Side-chain edits in a minibinder against a DUF4298 protein

The target was a DUF4298 domain-containing protein from Neobacillus, and the sequence used may represent a single domain of it.

Target sequence: MEQIIQFDNQLMEKILILEEECQKLSEQFKLQFQTEFQQGQSLSIDVVRLRKGKEASSDDLFEEDYESFIEIGLEHDGEYFPNGYIPLWKCKCEWLQKTGYLTCREIDDIKKTLTALLNEMVEDYGQETP

The starting design was a minibinder of 63 residues: VELSAEEQAALLRFLFEQGMMPASFYRKLVRLLKAAPPNSRRRREILRVIARMERRYLRRRRQ

Predicted structure:
Amino acid sequence: MEQIIQFDNQLMEKILILEEECQKLSEQFKLQFQTEFQQGQSLSIDVVRLRKGKEASSDDLFEEDYESFIEIGLEHDGEYFPNGYIPLWKCKCEWLQKTGYLTCREIDDIKKTLTALLNEMVEDYGQETP
Amino acid sequence: VELSAEEQAALLRFLFEQGMMPASFYRKLVRLLKAAPPNSRRRREILRVIARMERRYLRRRRQ
């Protein structure tokens, strides 16, 4: 991840676009890959936004302890199992200065990471006989 | 091979400390690992998740 110490409107817009593009990508991959899993296996792919461990919105993206990431998991037999995580943006405040950490991956790299993870999940879960 | 529950927890904590998962993931996996009976499907699923994250950690470290 790239470290950022200068917070301006250009950075804010870049993060908003990234999070929105990743949410659209997550929905596309969820629909595409759901058919690869067995009945009773529910795929979950979402952009998650947290601040201090609690749900947040993109309005908080420059706030201390904000983080956003793609979360990938599977619900099976009524239990959710987190399977993967792709960090997007994190904002910290240490003593005197806010420091941001932005993913160095472009959308195409995120797609490759998702595809690799989902193929591994399909192999692990989709080959079991009910 | 067959890690004890304590060894599994230690590996999970190490991966969390290396930034391989957010705190919410770590807390969920710890709870699931504590509740999973030995030699259960539930424990095997947790171990697969941990192994996947370990492989990603090792790949990142070689970069």

The site comprised strand residues of the target, including F69, E71 and the stretch from E79 to Y85, together with nearby loops and a helical face running from L117 to Y125. It offered aromatic and other nonpolar surfaces among many acidic side chains. The binder met it with its second and third helices and the loop preceding them. All structures and binding effects described here were computed, not measured, and could be mistaken.

(1) The first mutant carried F25→I, in the binder's second helix, where the phenylalanine had rested against E71, P82, G84 and Y85 of the target. Taken alone, this edit was predicted to give tighter binding than the starting design. I25 kept E71, P82 and Y85 but no longer reached G84, while the binder's R48 gained contact with the target's Y125. A compact, branched side chain may have fitted the strand surface more comfortably than the ring. The edit was carried forward.

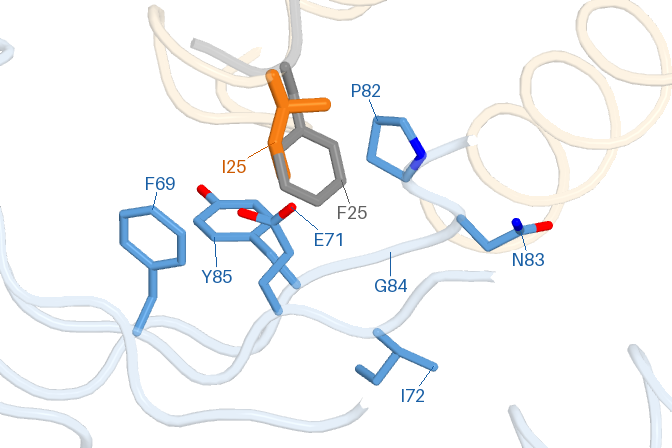
F25→I near target E71, P82, G84 and Y85, with the old side chain in gray, the new one in orange and target residues in blue. Only one of the repeated predictions is pictured each time, with dashes for its possible hydrogen bonds; some don't hold up in repeat predictions, and the text doesn't count them.

(2) R41→I replaced an arginine of the third helix that formed a salt bridge with D77 in a target loop. In the model, this probably left the binder holding the target far less tightly than the best design so far. No reliable pose emerged, so new contacts could not be assigned. Isoleucine cannot pair with a carboxylate, which suggested that a positive charge mattered here. R41 was retained.

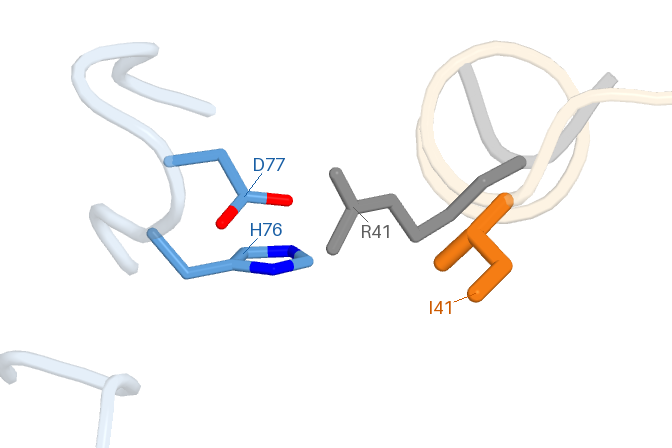
R41→I beside target H76 and D77.

(3) R55→K altered a residue further along the third helix, salt-bridged to the target's D124. With this edit, the complex was predicted to remain about as stable as before. K55 made no persistent contact with the target, and the binder's E45 lost its hydrogen bond to the target's H76. Both interactions therefore seemed dispensable in this setting. The edit was not adopted.

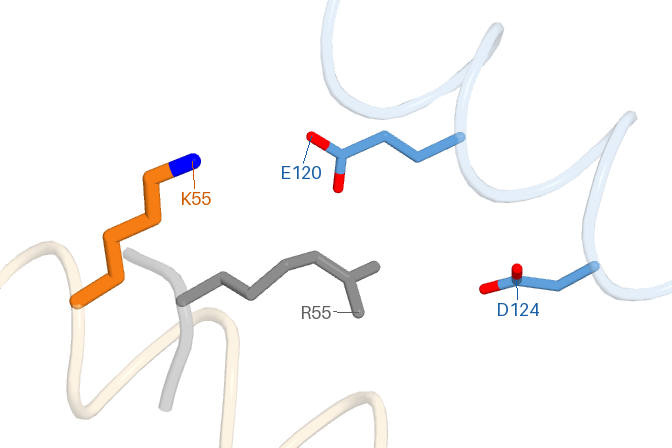
R55→K beside target E120 and D124.

(4) I25→V shortened the isoleucine that lay against the target's E71, P82 and Y85. By prediction, this mutant bound less tightly than the best design so far. V25 still touched E71 and P82 but lost Y85, which the binder's M21 now contacted. Among other shifts, the binder's R48 left the target's Y125, and its E45 lost the bond to H76 and approached the like-charged E128. Position 25 appeared to suit an intermediate size, with valine too small and phenylalanine perhaps too bulky. I25 stayed.

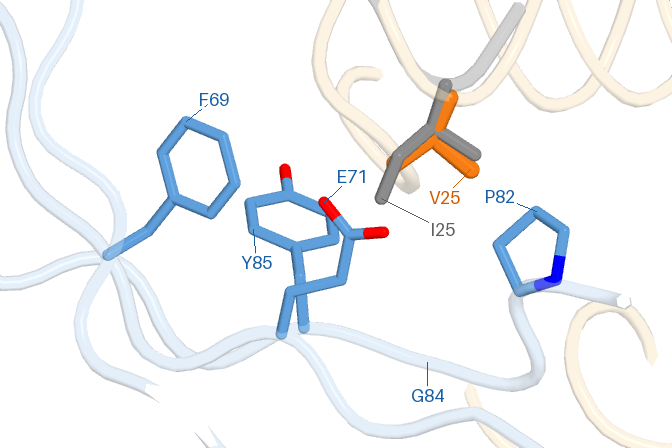
I25→V among target E71, P82 and Y85.

(5) K28→H changed a second-helix lysine that formed a salt bridge with the target's E71 and lay against Y80 and P82. The computed result was a binder that probably held the target more tightly. H28 preserved the packing and exchanged the salt bridge for a hydrogen bond to the backbone of Y80. A fairly rigid ring bonded to the strand may have been worth more than a flexible charge pair. The gain came although the binder's R48, R52 and R55 lost contacts with Y125, M121 and D124, respectively. H28 joined I25 in the best design so far.

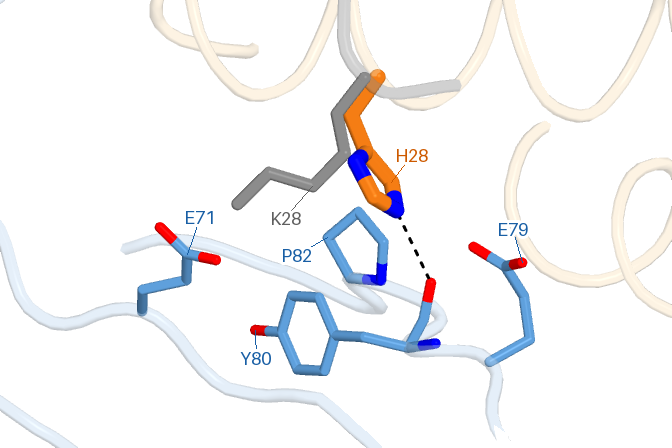
K28→H near target E71, Y80 and P82.

(6) R48→A truncated a third-helix arginine that leaned on the target's D124 and paired with E128. Owing to this edit, the modelled complex weakened. A48 only grazed D124, and the binder's R52 lost its salt bridge to the target's E120. Alanine was presumably too small to cover this part of the target helix, although the loss of bulk could not be separated from the loss of charge. The edit was discarded.

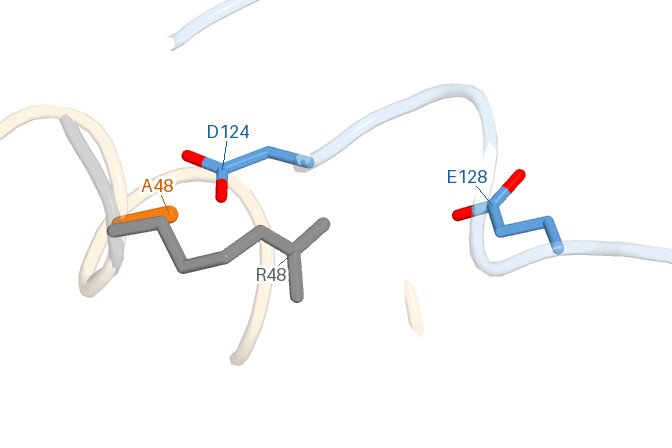
R48→A beside target D124 and E128.

(7) L29→K put a charge in place of a second-helix leucine that sat against the target's P82. On its own, the edit was expected to make binding much weaker than in the best design so far. The mutant could not be placed on the target with confidence. A likely reason was the cost of burying an amino group against a nonpolar proline ring. L29 was kept.

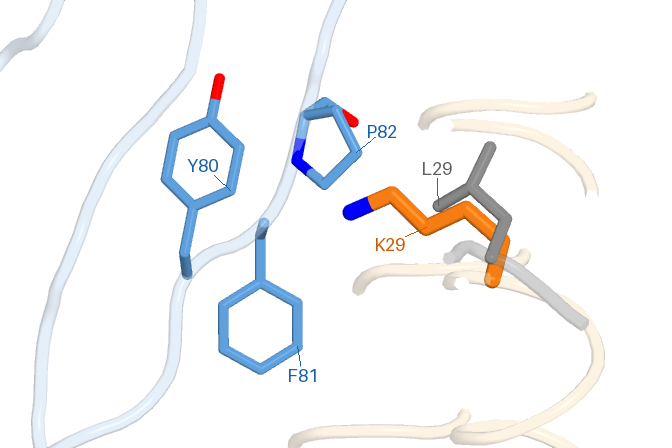
L29→K near target Y80, F81 and P82, with the mutant laid onto the earlier design's pose.

(8) This mutant combined P22→A, L29→Q and R48→F. The binder's loop residue P22 had lain against the target's F69 and Y85, L29 against P82, and R48 against D124 and E128. Together, the edits probably left the binder far less tightly bound, according to the prediction. No dependable pose was found, and no single edit could be blamed. A polar residue at position 29 was a plausible contributor, given the lysine result, but losing the proline or adding a bulky ring might also have mattered. None was carried forward.

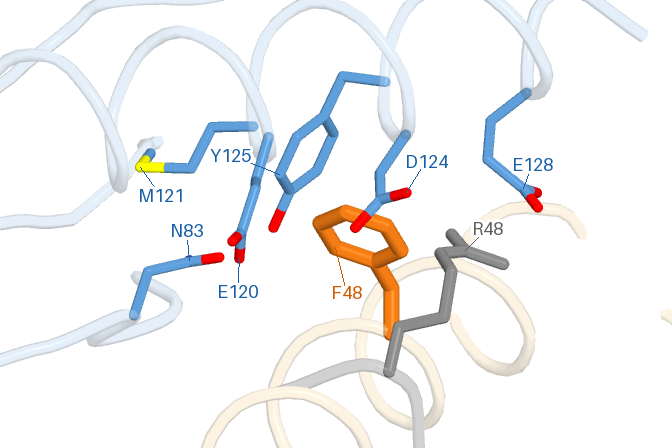
R48→F near target D124, Y125 and E128, with the mutant laid onto the earlier design's pose.

(9) L32→A cut back a second-helix leucine that contacted the target's E79 and F81. As a result, the complex was predicted to weaken greatly. Its arrangement was too uncertain for contacts to be read. A methyl group would probably have left the F81 ring poorly covered, removing hydrophobic packing that helped to seat the helix. The leucine remained.

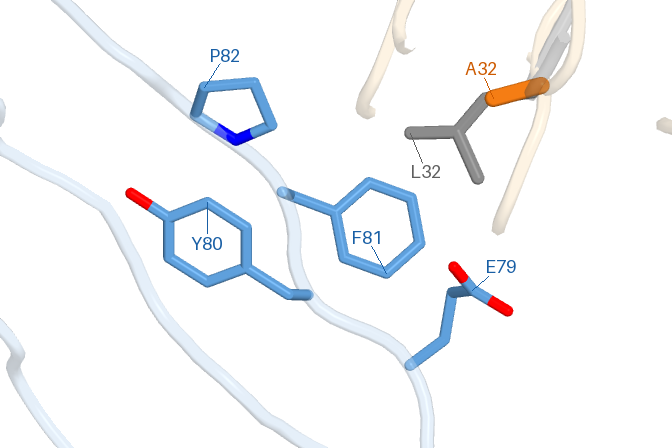
L32→A near target E79 and F81, with the mutant laid onto the earlier design's pose.

(10) R52→Q replaced a third-helix arginine that hydrogen-bonded to the target's N83, lay against L117 and E120, and formed salt bridges with E120 and D124. This single edit gave far weaker predicted binding than the best design so far. No trustworthy pose resulted. Glutamine can donate hydrogen bonds, but being shorter and neutral it was unlikely to link the target's strand to the acidic helix as arginine had. R52 was retained.

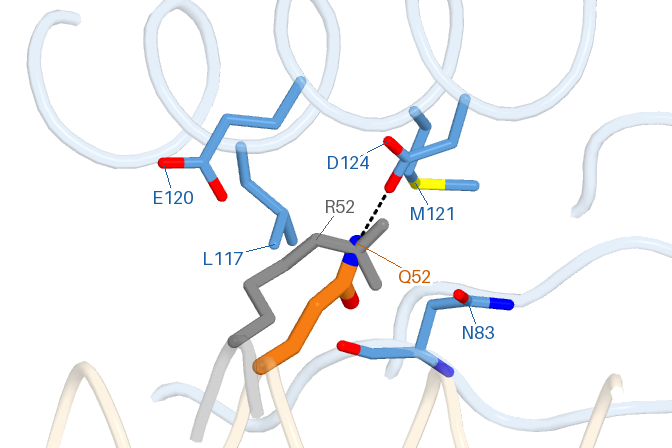
R52→Q among target N83, L117, E120 and D124.

(11) P22→E, L32→E and R42→K were made together. P22 had contacted the target's F69 and Y85, while L32 and the third-helix R42 both rested on E79 and F81. In the computation, these edits probably loosened the binder's hold severely. The mutant had no well-defined pose. New carboxylates would be expected to suit neither the aromatic surfaces nor the neighbouring E79, though the individual effects, including that of the conservative R42→K, were unresolved. All three were dropped.

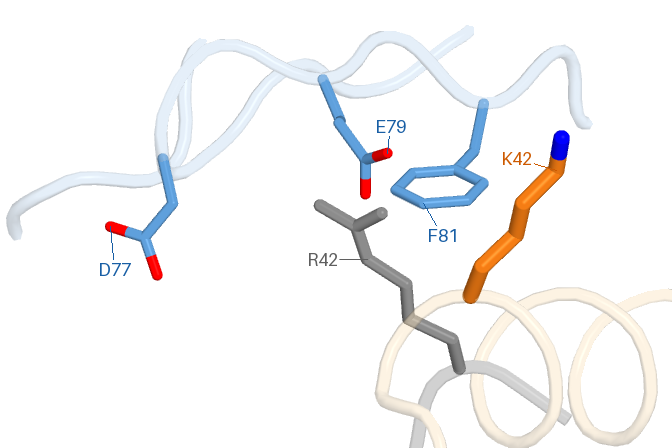
R42→K near target D77, E79 and F81.

(12) L32→Y placed an aromatic ring where leucine had met the target's E79 and F81. Because of this edit, the predicted complex became much weaker. Y32 touched F81 but not E79, and the binder's I25, R42 and V49 lost their packing against E71, E79 and N83, respectively. Such dispersed losses suggested that the larger ring had displaced the binder. Since alanine had also fared badly, the position seemed to need a close match in size, and L32 stayed.

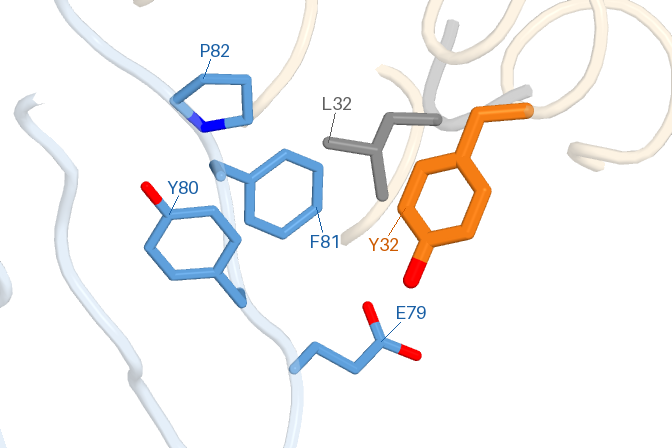
L32→Y near target E79, F81 and P82.

(13) R31→N, R42→Q and R48→M each replaced an arginine. In the second helix, R31 had paired with the target's E79; R42 had lain against E79 and F81; and R48 had touched D124 and paired with E128. Taken together, the edits were predicted to yield far weaker binding than the best design so far. No credible pose was obtained. Removing so much positive charge opposite an acidic surface may have been responsible, but the loss could not be assigned to one position. The mutant was set aside.

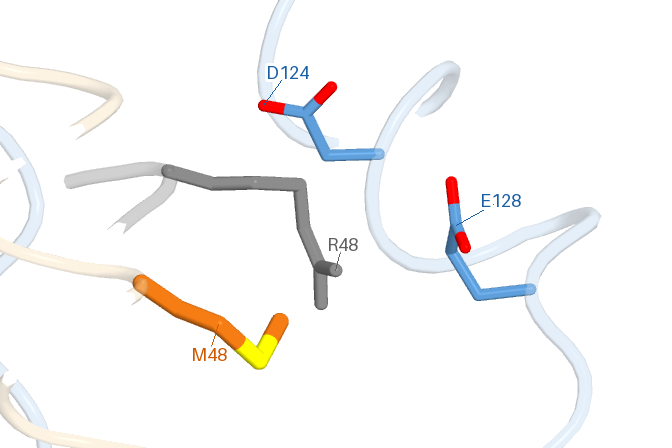
R48→M beside target D124 and E128.

(14) E45→I and V49→I changed residues one turn apart in the third helix. E45 had hydrogen-bonded to the target's H76 and Y125 and lain against F81 and Y125, while V49 touched N83. The pair probably left the binder more tightly bound in the model. I45 kept the aromatic packing without the hydrogen bonds, and I49 reached F81 and P82 as well as N83. Elsewhere, the binder's M20 and M21 made backbone hydrogen bonds to Y85, and its R27 bonded to the backbone of G53. Fuller nonpolar coverage of F81 and removal of a negative charge near target acids were both plausible causes, though neither edit was tested alone. Both were carried forward.

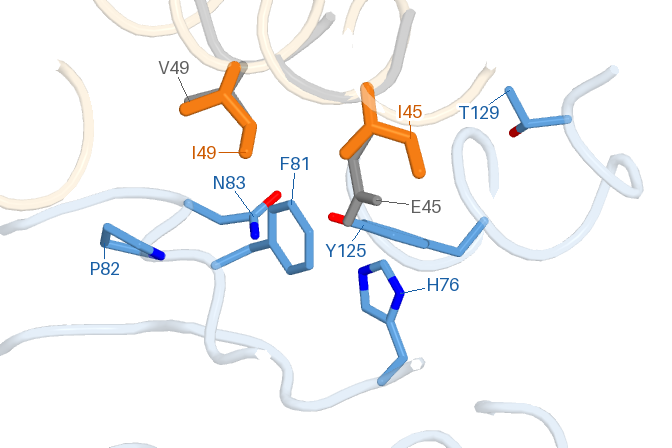
E45→I and V49→I near target H76, F81, P82, N83 and Y125.

(15) R48→I returned to an arginine that now lay against the target's D124 and hydrogen-bonded to its backbone. Owing to this edit, the complex strengthened in the prediction. I48 packed against both D124 and Y125, and the binder's R41 and R42 gained salt bridges to E128 and E79, respectively. Its G19 took over the backbone bond to Y85 from M20 and M21. Isoleucine probably supplied bulk that alanine had lacked and extended the nonpolar patch beside I45. Phenylalanine and methionine had been tried only with other edits and before I45 was present, so they offered no direct comparison. I48 was adopted.

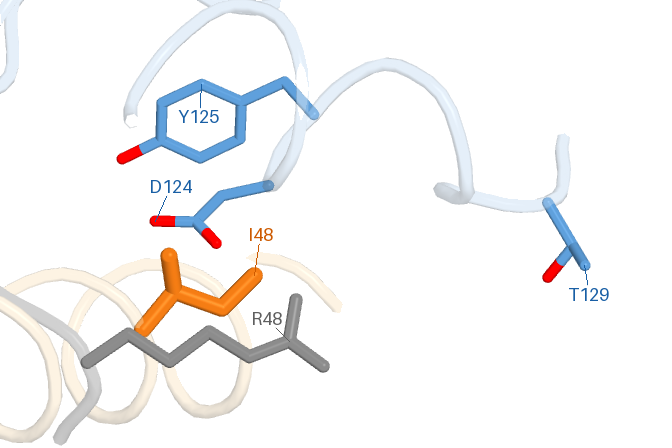
R48→I beside target D124 and Y125.

(16) Q8→M, R41→K and R56→H were introduced together. Q8, in the first helix, had no lasting target contact; R41 paired with the target's D77 and E128; and R56, in the third helix, only brushed L117 and E120. This mutant was predicted to bind more tightly than the best design so far. M8 likewise made no steady contact, K41 kept the salt bridge to D77 but not E128, and H56 hydrogen-bonded to E120. That new bond may have helped, and lysine preserved the charge that isoleucine had removed, but no edit could be credited separately. All three were kept.

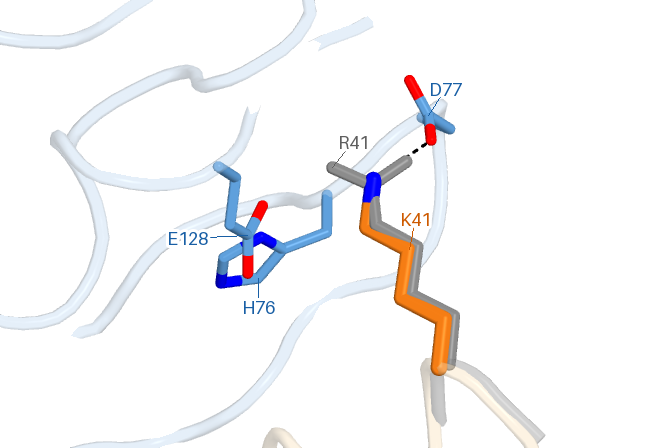
R41→K near target H76, D77 and E128.

(17) P22→E and R55→S replaced the proline resting on the target's F69 and Y85 and an arginine now paired with E120. These edits probably left the binder much less tightly attached, as modelled. The pose could not be established. Every mutant lacking P22 had fared very poorly, which pointed to its nonpolar ring or its restraint of the loop, but it was never changed alone. Serine also removed a charge that R55→K had preserved. Neither edit was kept.

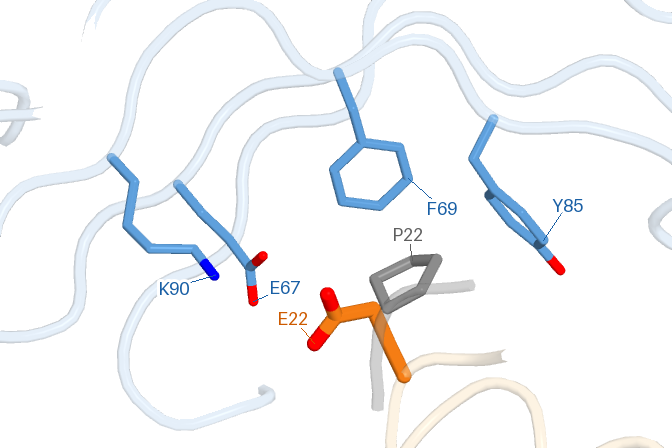
P22→E near target E67, F69 and Y85.

The best design overall was mutant 16, which carried Q8→M, F25→I, K28→H, R41→K, E45→I, R48→I, V49→I and R56→H. It was predicted to bind far more tightly than the starting design, and its interface was modelled with confidence.

Final sequence: VELSAEEMAALLRFLFEQGMMPASIYRHLVRLLKAAPPNSKRRRIILIIIARMERHYLRRRRQ

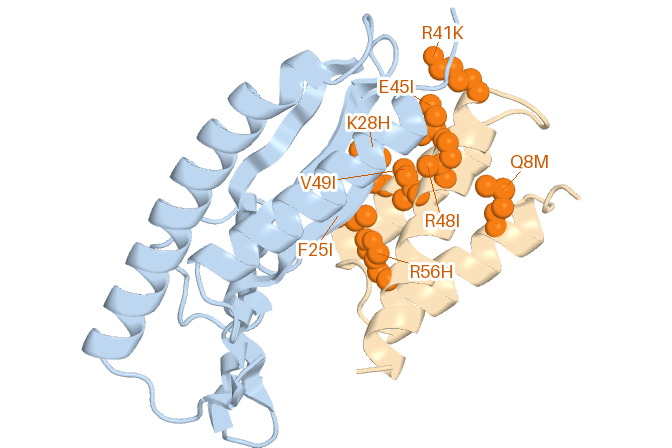
The whole final complex, with the target in pale blue, the binder in pale orange and side chains that differ from the start as orange spheres.

For this target, the predictions favored closely fitted nonpolar side chains along the strands: isoleucine at binder position 25 against E71 and P82, leucine at 29 against P82, and leucine at 32 against F81. Histidine at 28 suited the backbone of Y80, and proline at 22 over F69 and Y85 appeared worth keeping. In the third helix, they favored isoleucines at 45, 46, 48 and 49, which together covered the target's F81, N83 and Y125. Around this patch they favored a positive charge at 41 for D77 and arginine at 52 for N83 and D124, with less direct support for R42 near E79 and for R55 and H56 near E120. They argued against shrinking I25, placing alanine at 48, changing the size of L32 or putting a charge at 29, and against neutralizing position 41 or 52. Adding acidic residues opposite this already acidic site also appeared unfavorable, although that evidence came only from combined edits.